# A minibinder against a Deinococcus alpha/beta fold hydrolase

The target is an alpha/beta fold hydrolase from Deinococcus, and the sequence used here may represent just one domain of it. The binding site combines a beta strand at the edge of a sheet with nearby helices and loops.

Target sequence: MNTGHHADVNGLQLYYERHGEASPGRSPLVLIHGGFGATETFDHLIPSLAASRPVIAVDLQAHGRTADIDRPMRFDSLADDVAALLRSLNVEQADVLGCSVGGGVALRCAIQFPPLVRKLIVISFPAASTGYFPEVVAQQRQIRREAAEHLRGGPLFKLYARLAGPGAPRG

Starting binder, 70 residues: MRIVRSERYETPFLRIDAFESDAGQEGYVLAPLPGSVGVPPERLAAELRAILAQVDPELDDVLVAAYLAR

Here is the predicted structure of the unmutated complex.
Amino acid sequence: MNTGHHADVNGLQLYYERHGEASPGRSPLVLIHGGFGATETFDHLIPSLAASRPVIAVDLQAHGRTADIDRPMRFDSLADDVAALLRSLNVEQADVLGCSVGGGVALRCAIQFPPLVRKLIVISFPAASTGYFPEVVAQQRQIRREAAEHLRGGPLFKLYARLAGPGAPRG
Amino acid sequence: MRIVRSERYETPFLRIDAFESDAGQEGYVLAPLPGSVGVPPERLAAELRAILAQVDPELDDVLVAAYLAR
């Protein structure tokens, strides 16, 4: 029953939950919440997901049970945190699912650490289902609109590289 | 990372862009479309399952549950 933990990664006390038992030959499924979210976003899904494979849910910097630190919140840095967590857990390869902002983090994981990510799954939300303040809803709609426009015109990779910001430190 | 193959699956309710990278990664981007607004959850689930059967049968109900529970 010890599902919630903190890992010291990149100066961050990253909160994560482990569900399901390790199974030879089954890659874990990593779940990354969206903006203003936390691991609770996935609570209703976890019993069924964890019945067939290991599941790891994480709270990104400044969300849920992961305290903030004095570091700009950038997609590439958040992906570094997820990768460092998985390394600390001896996970060599995972399927990574992210919603909205978490989708950007998942994509950066795949770009920055190709052997680590087997399947990448990005889910956007309908704006009508958020229940957030109008300004938050408008911002979420703008992010989704930009993603949809770029998916129509080209490789997903270009789109998410743009969302991660030009000049993100990667070399 | 380079995308070496991609395919788009689309209904009035949702779109899935499936791709493969040069590192052998498989990617899926699911985007709701305007037609999904106001559609009952179980109908959206049925539409998503129909697409997933064509896209990647191993993506079981995980995506359906995650999409609808948002």

All structures and outcomes here are computed predictions, not laboratory measurements. Each trial is compared with the parent sequence, the best design up to that point. Binder residues are given by position, while names such as K119 always refer to the target.

## Trial 1: R to H at position 8, Q to L at 25, Y to W at 28, E to L at 58

Predicted binding is reduced, and the parent sequence stays. In the binder's third strand, glutamine 25 hydrogen bonds to the target backbone at A110, P114 and V117, which leucine cannot do. In its second helix, leucine 58 replaces a salt bridge to K119 with nonpolar contact. Tryptophan 28 keeps the backbone pairing and touches K119, while position 8 stays clear of the target. The binder shifts, and position 26 also loses its bridge to K119. The missing polar bonds are a plausible cause.

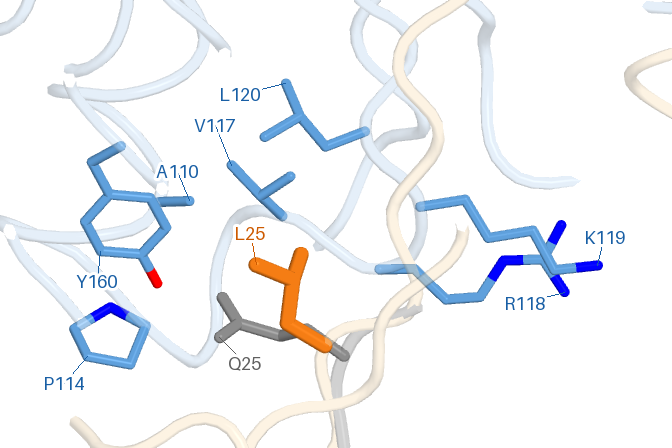
Q to L at position 25 near target A110, P114 and V117, with the old side chain gray, the new one orange and the target's residues blue. Each close-up shows one of several predicted models, with close polar atoms joined by dashes; the description keeps to bonds found in a majority of the models.

## Trial 2: R to Y at position 8, L to F at 30, L to M at 59, Y to R at 67

These edits reduce predicted binding and are dropped. Phenylalanine 30 adds contact with target I121 and I123, and methionine 59 still meets I121. Neither position 8 nor arginine 67 holds a steady contact. The binder moves, separating position 3 from P155 and position 19 from L156, which may outweigh the new packing.

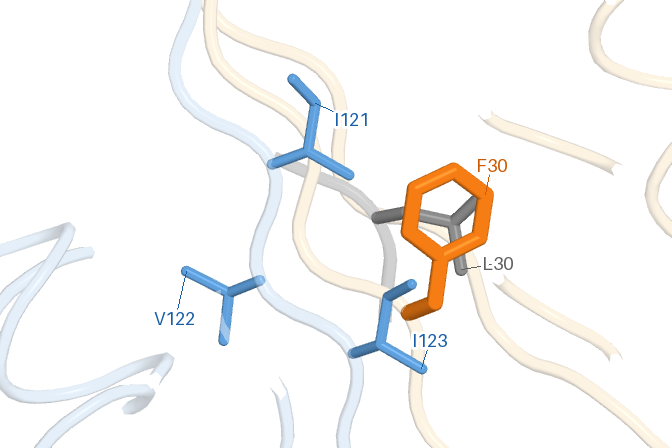
L to F at position 30 beside target I121, V122 and I123.

## Trial 3: E to K at position 26, G to K at 27

Predicted binding is greatly reduced, so the parent sequence stands. Glutamate 26 pairs its backbone with target R118 and L120 and forms a salt bridge with K119, while glycine 27 grazes L120. With the lysines, the binder has no reliable placement. A long side chain replacing glycine may crowd the paired strands, though the two edits cannot be separated.

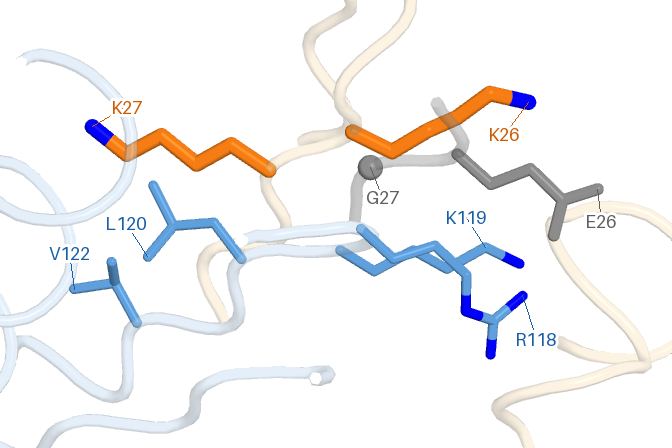
E to K at position 26 and G to K at 27 near target R118, K119 and L120.

## Trial 4: D to N at position 17, E to D at 26, G to E at 27, D to E at 56

The set is discarded, with predicted binding sharply reduced and the binder's placement uncertain. Positions 26 and 56, both salt-bridged to K119 in the parent sequence, remain acidic, and position 17 had no steady contact to lose. Glycine 27 has now given way to either charge with the same result, which suggests a shortage of room without proving it.

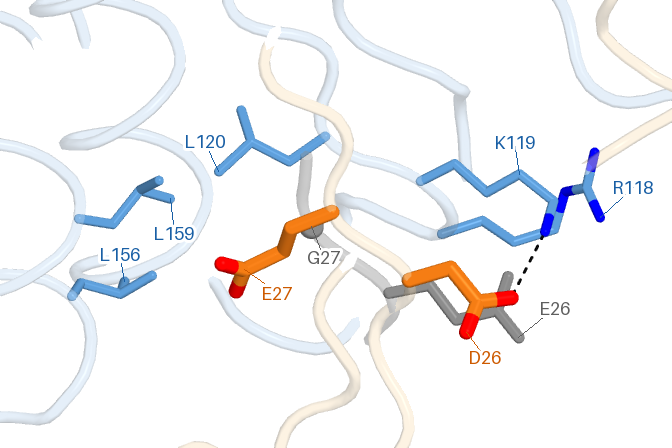
E to D at position 26 and G to E at 27 near target R118, K119 and L120.

## Trial 5: F to Y at position 19, Y to R at 67

Predicted binding is reduced by a wide margin, and neither edit is kept. Phenylalanine 19, in the binder's second strand, rests against target L156, but tyrosine loses that contact. Its hydroxyl may suit the nonpolar surface poorly. Arginine 67 only brushes F125, where tyrosine lightly touched I123, S124 and P126, and the whole binder shifts.

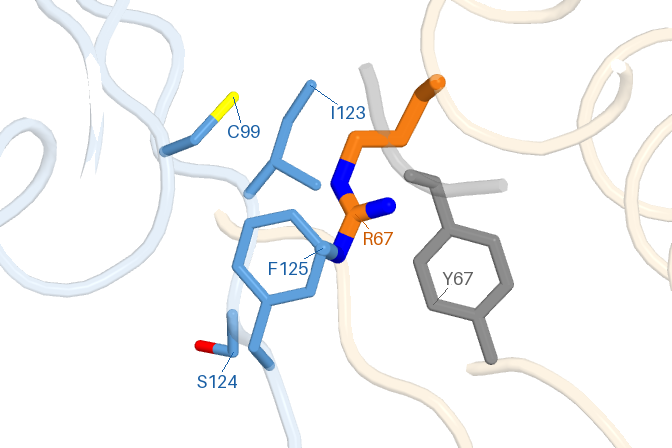
Y to R at position 67 near target I123, S124 and F125, with the old binder laid onto the new pose.

## Trial 6: P to N at position 32, D to N at 56, A to T at 69, R to K at 70

Predicted binding is essentially unchanged, and the parent sequence is retained. Position 32 moves from target P126 to F125, position 70 moves from F125 to C99, and threonine 69 reaches T41 as well as H44. Asparagine 56 gives up the salt bridge to K119. The shifted binder gains contact with I123 and L97 but leaves P155 and L156, so gains and losses appear to cancel.

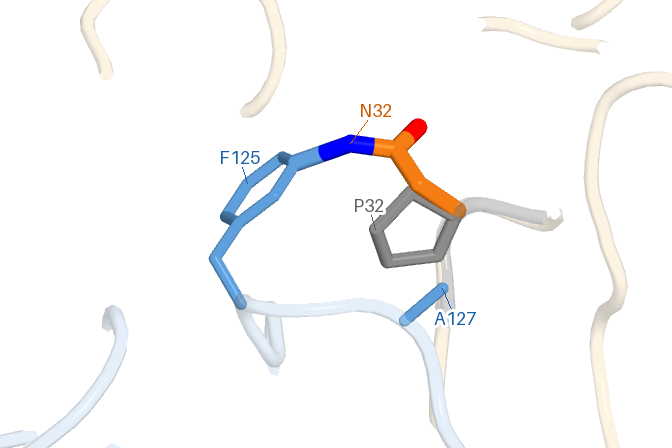
P to N at position 32 near target F125 and A127, with the old binder laid onto the new pose.

## Trial 7: A to E at position 31, P to H at 32, A to V at 65, A to L at 66

Predicted binding is improved, and all four edits enter the parent sequence. Proline 32 touches target P126 but has no backbone NH to donate. Histidine pairs its backbone with S124, makes a further hydrogen bond to that residue's backbone, and lies against F125 and P126. In the helix, valine 65 reaches L45, S48 and L49, while leucine 66 trades L45 for I123. Position 31 still only skims S124. Longer strand pairing and fuller helix packing could both contribute.

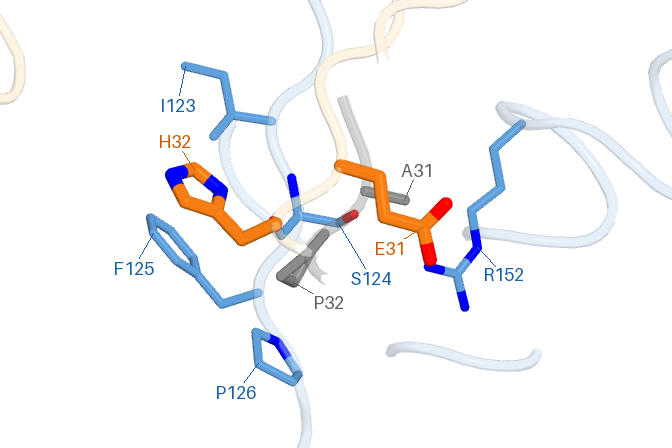
P to H at position 32 and A to E at 31 beside target S124, F125 and P126.

## Trial 8: V to P at position 65

This edit improves predicted binding and is carried forward. Proline keeps contact with target S48 but loses valine's contacts with L45 and L49, while binder position 28 gains contact with K119. The contacts do not readily explain the gain. Proline usually disturbs a helix, and here it might alter how the helix's end is seated.

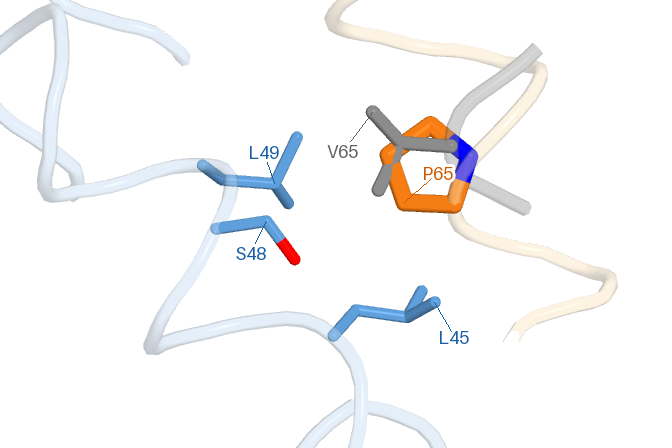
V to P at position 65 facing target L45, S48 and L49.

## Trial 9: F to E at position 19, Q to R at 25

Predicted binding is strongly reduced, leaving the parent sequence in place. Arginine 25 loses glutamine's hydrogen bonds and merely grazes target V117 and R118. Glutamate 19 loses phenylalanine's light contact with L120, and position 1 leaves I111. Both the lost bonds and a charge beside a nonpolar surface are likely liabilities.

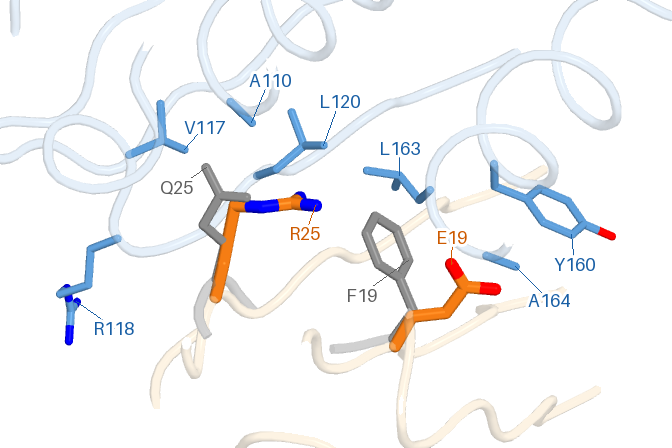
Q to R at position 25 and F to E at 19 near target V117, R118 and L120.

## Trial 10: V to I at position 62

Predicted binding is about the same, and the edit is not adopted. Isoleucine keeps this helix position against target L29 and extends to I121, while position 26 loses some packing with K119. The site seems to accept an extra carbon without rewarding it.

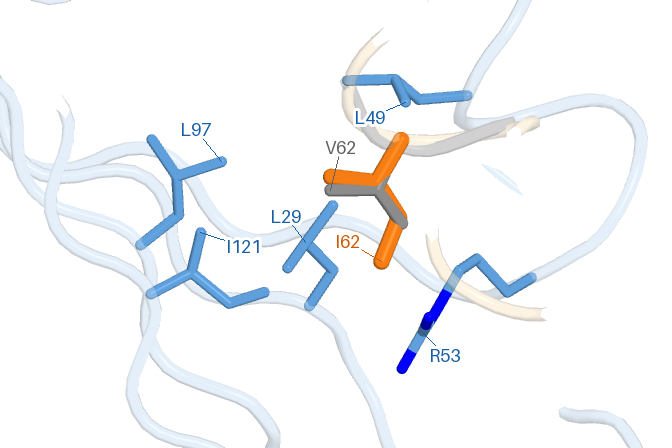
V to I at position 62 near target L29 and I121.

## Trial 11: E to R at position 26, L to F at 66

With this pair, predicted binding is improved, and both edits join the parent sequence. Leucine 66 meets only target I123, whereas phenylalanine also reaches F42, L45 and L97, a hydrophobic pocket between helix and sheet. Arginine 26 loses the salt bridge to K119 but preserves backbone pairing with R118 and L120. Filling the pocket is the likelier source of the gain, although neither edit is tested alone. An acid at position 26 is evidently dispensable in this design.

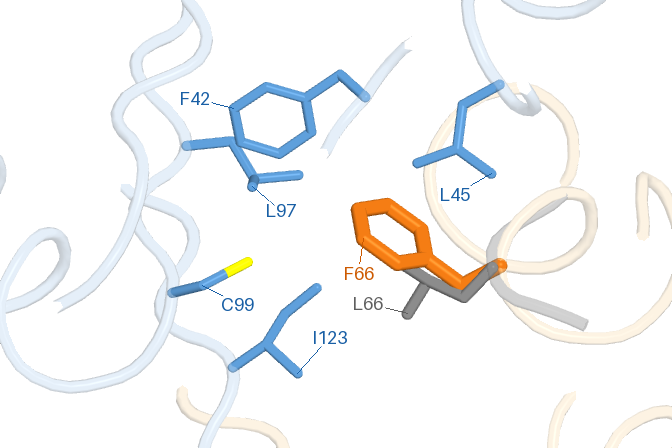
L to F at position 66 among target F42, L45, L97 and I123.

## Trial 12: L to N at position 30

Predicted binding is reduced, so leucine stays. Asparagine retains backbone pairing with target V122 and S124 and adds a hydrogen bond to the V122 backbone. However, histidine 32 loses its additional bond to S124. The polar side chain may unsettle the strand and sit poorly beside the target's isoleucines.

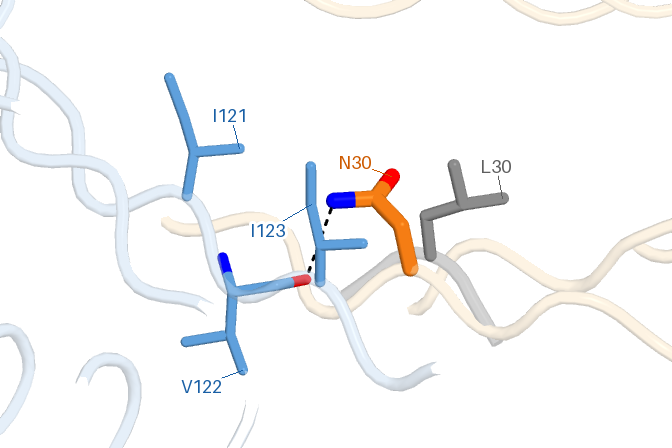
L to N at position 30 beside target I121, V122 and I123.

## Trial 13: Q to E at position 25

The edit reduces predicted binding and is set aside. Glutamate still touches target P114 but loses the hydrogen bonds to the backbone of A110, P114 and V117. The two side chains have nearly the same shape, so the difference probably lies in glutamine's amide, which can donate to backbone carbonyls as a carboxylate cannot.

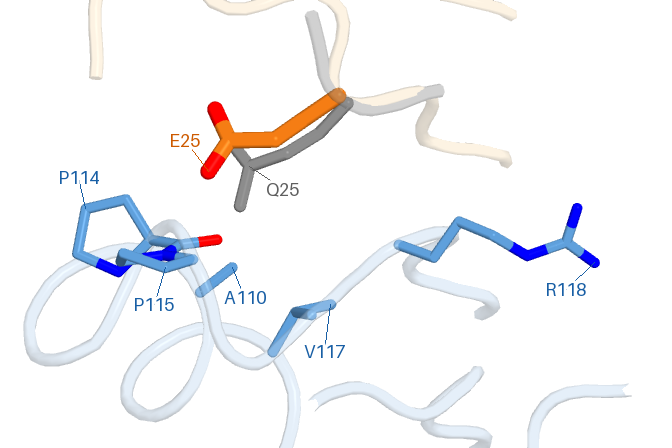
Q to E at position 25 near target A110, P114 and V117.

## Trial 14: L to M at position 59

Predicted binding is reduced, and the parent sequence is kept. Methionine meets target I121, as leucine does, and also touches K119. Farther away, position 32 loses its backbone pairing with S124. The local contacts offer no explanation, but the longer side chain may nudge the strands out of alignment.

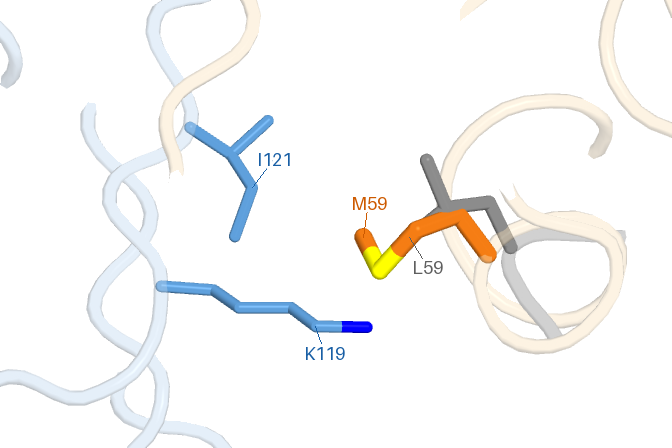
L to M at position 59 beside target K119 and I121.

## Trial 15: H to P at position 32

Restoring proline reduces predicted binding, so histidine remains. The hydrogen bonds to target S124 disappear, and the packing against F125 and P126 gives way to light contact with S124 and P126. This isolated reversal supports a contribution from histidine in trial 7, probably by securing the end of the strand.

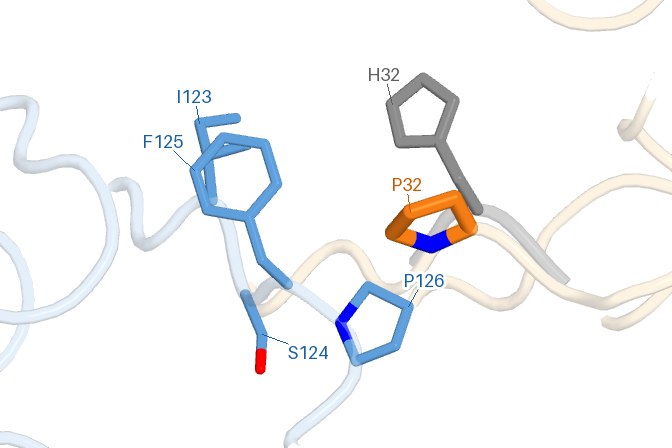
H to P at position 32 near target S124, F125 and P126.

## Trial 16: I to L at position 3, H to L at 32, V to S at 37, V to A at 62

Predicted binding is greatly reduced, and none of these edits is retained. Leucine 32 touches target F125 but lacks the bonds to S124. In the binder's loops, serine 37 loses P126 and position 3 loosens from L156. Alanine 62 exchanges L29 for L49. Several weakened contacts probably add up.

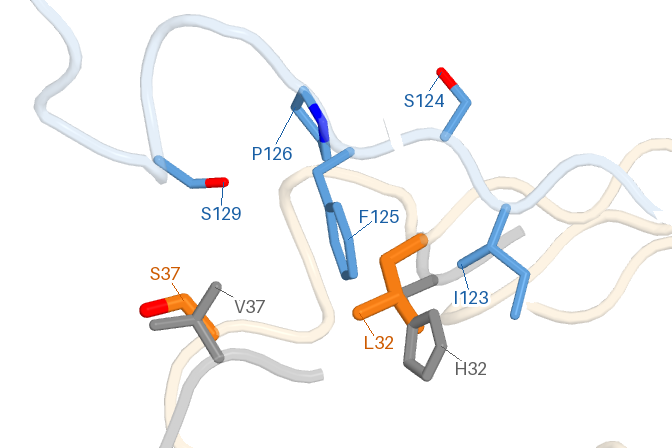
H to L at position 32 and V to S at 37 near target S124, F125 and P126.

## Trial 17: L to Q at position 30, H to P at 32, P to A at 65, F to A at 66

Predicted binding is again reduced substantially, and the parent sequence stays. Alanine 66 keeps only target I123, leaving F42, L45 and L97, while proline 32 forfeits the bonds to S124. Glutamine 30 maintains backbone pairing, and alanine 65 touches L45 and L49 instead of S48 and L49. The loss exceeds that from proline 32 alone, plausibly because the pocket is also emptied.

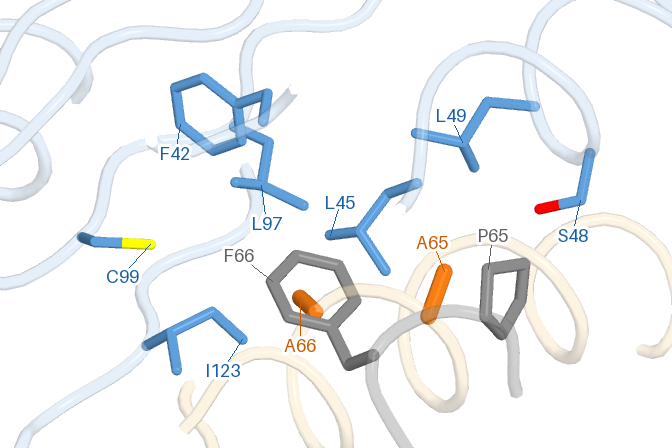
F to A at position 66 and P to A at 65 facing target F42, L45, L49, L97 and I123.

## The final design

The best design comes from trial 11. Its predicted binding is greatly improved over the start, and its interface is modelled with confidence. It carries E to R at position 26, A to E at 31, P to H at 32, A to P at 65 and A to F at 66.

Final sequence: MRIVRSERYETPFLRIDAFESDAGQRGYVLEHLPGSVGVPPERLAAELRAILAQVDPELDDVLVPFYLAR

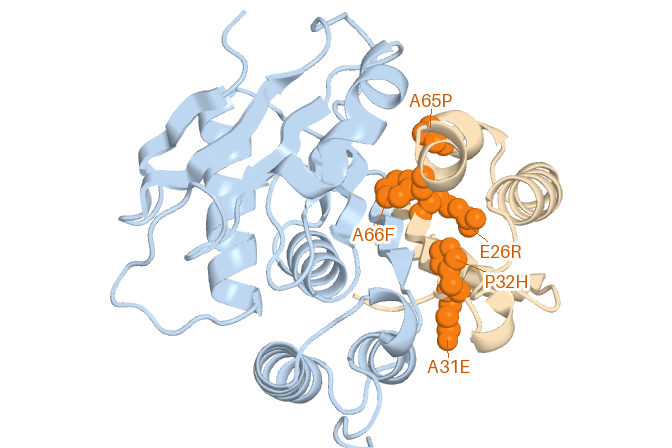
The whole final complex, with the target pale blue, the binder pale orange and the side chains that differ from the start as orange spheres.

## What this target wants from a binder

The predictions favor a strand that extends the target's sheet, with binder positions 26, 28, 30 and 32 pairing along R118, L120, V122 and S124. Glutamine at 25 and histidine at 32 secure its ends through hydrogen bonds to the target backbone. Leucine is preferred to asparagine at 30, and glycine at 27 appears safest.

Alongside the strand, they favor a helix with a nonpolar face: leucine at 59 against I121, valine or isoleucine at 62 against L29, proline at 65, and phenylalanine at 66 in the pocket of F42, L45, L97 and I123. In the final model, phenylalanine 19 also covers L156 and L159, acids at 56 and 58 pair with K119, and acids at 17 and 31 pair with R162, though none of these is tested alone.

The predictions argue against losing the amide at 25, proline at 32 and methionine at 59. With less certainty, they discourage large charged residues at 27, polar groups at 19 and a small side chain at 66. Added contacts do not appear to help when they come at the expense of the strand's hydrogen bonds.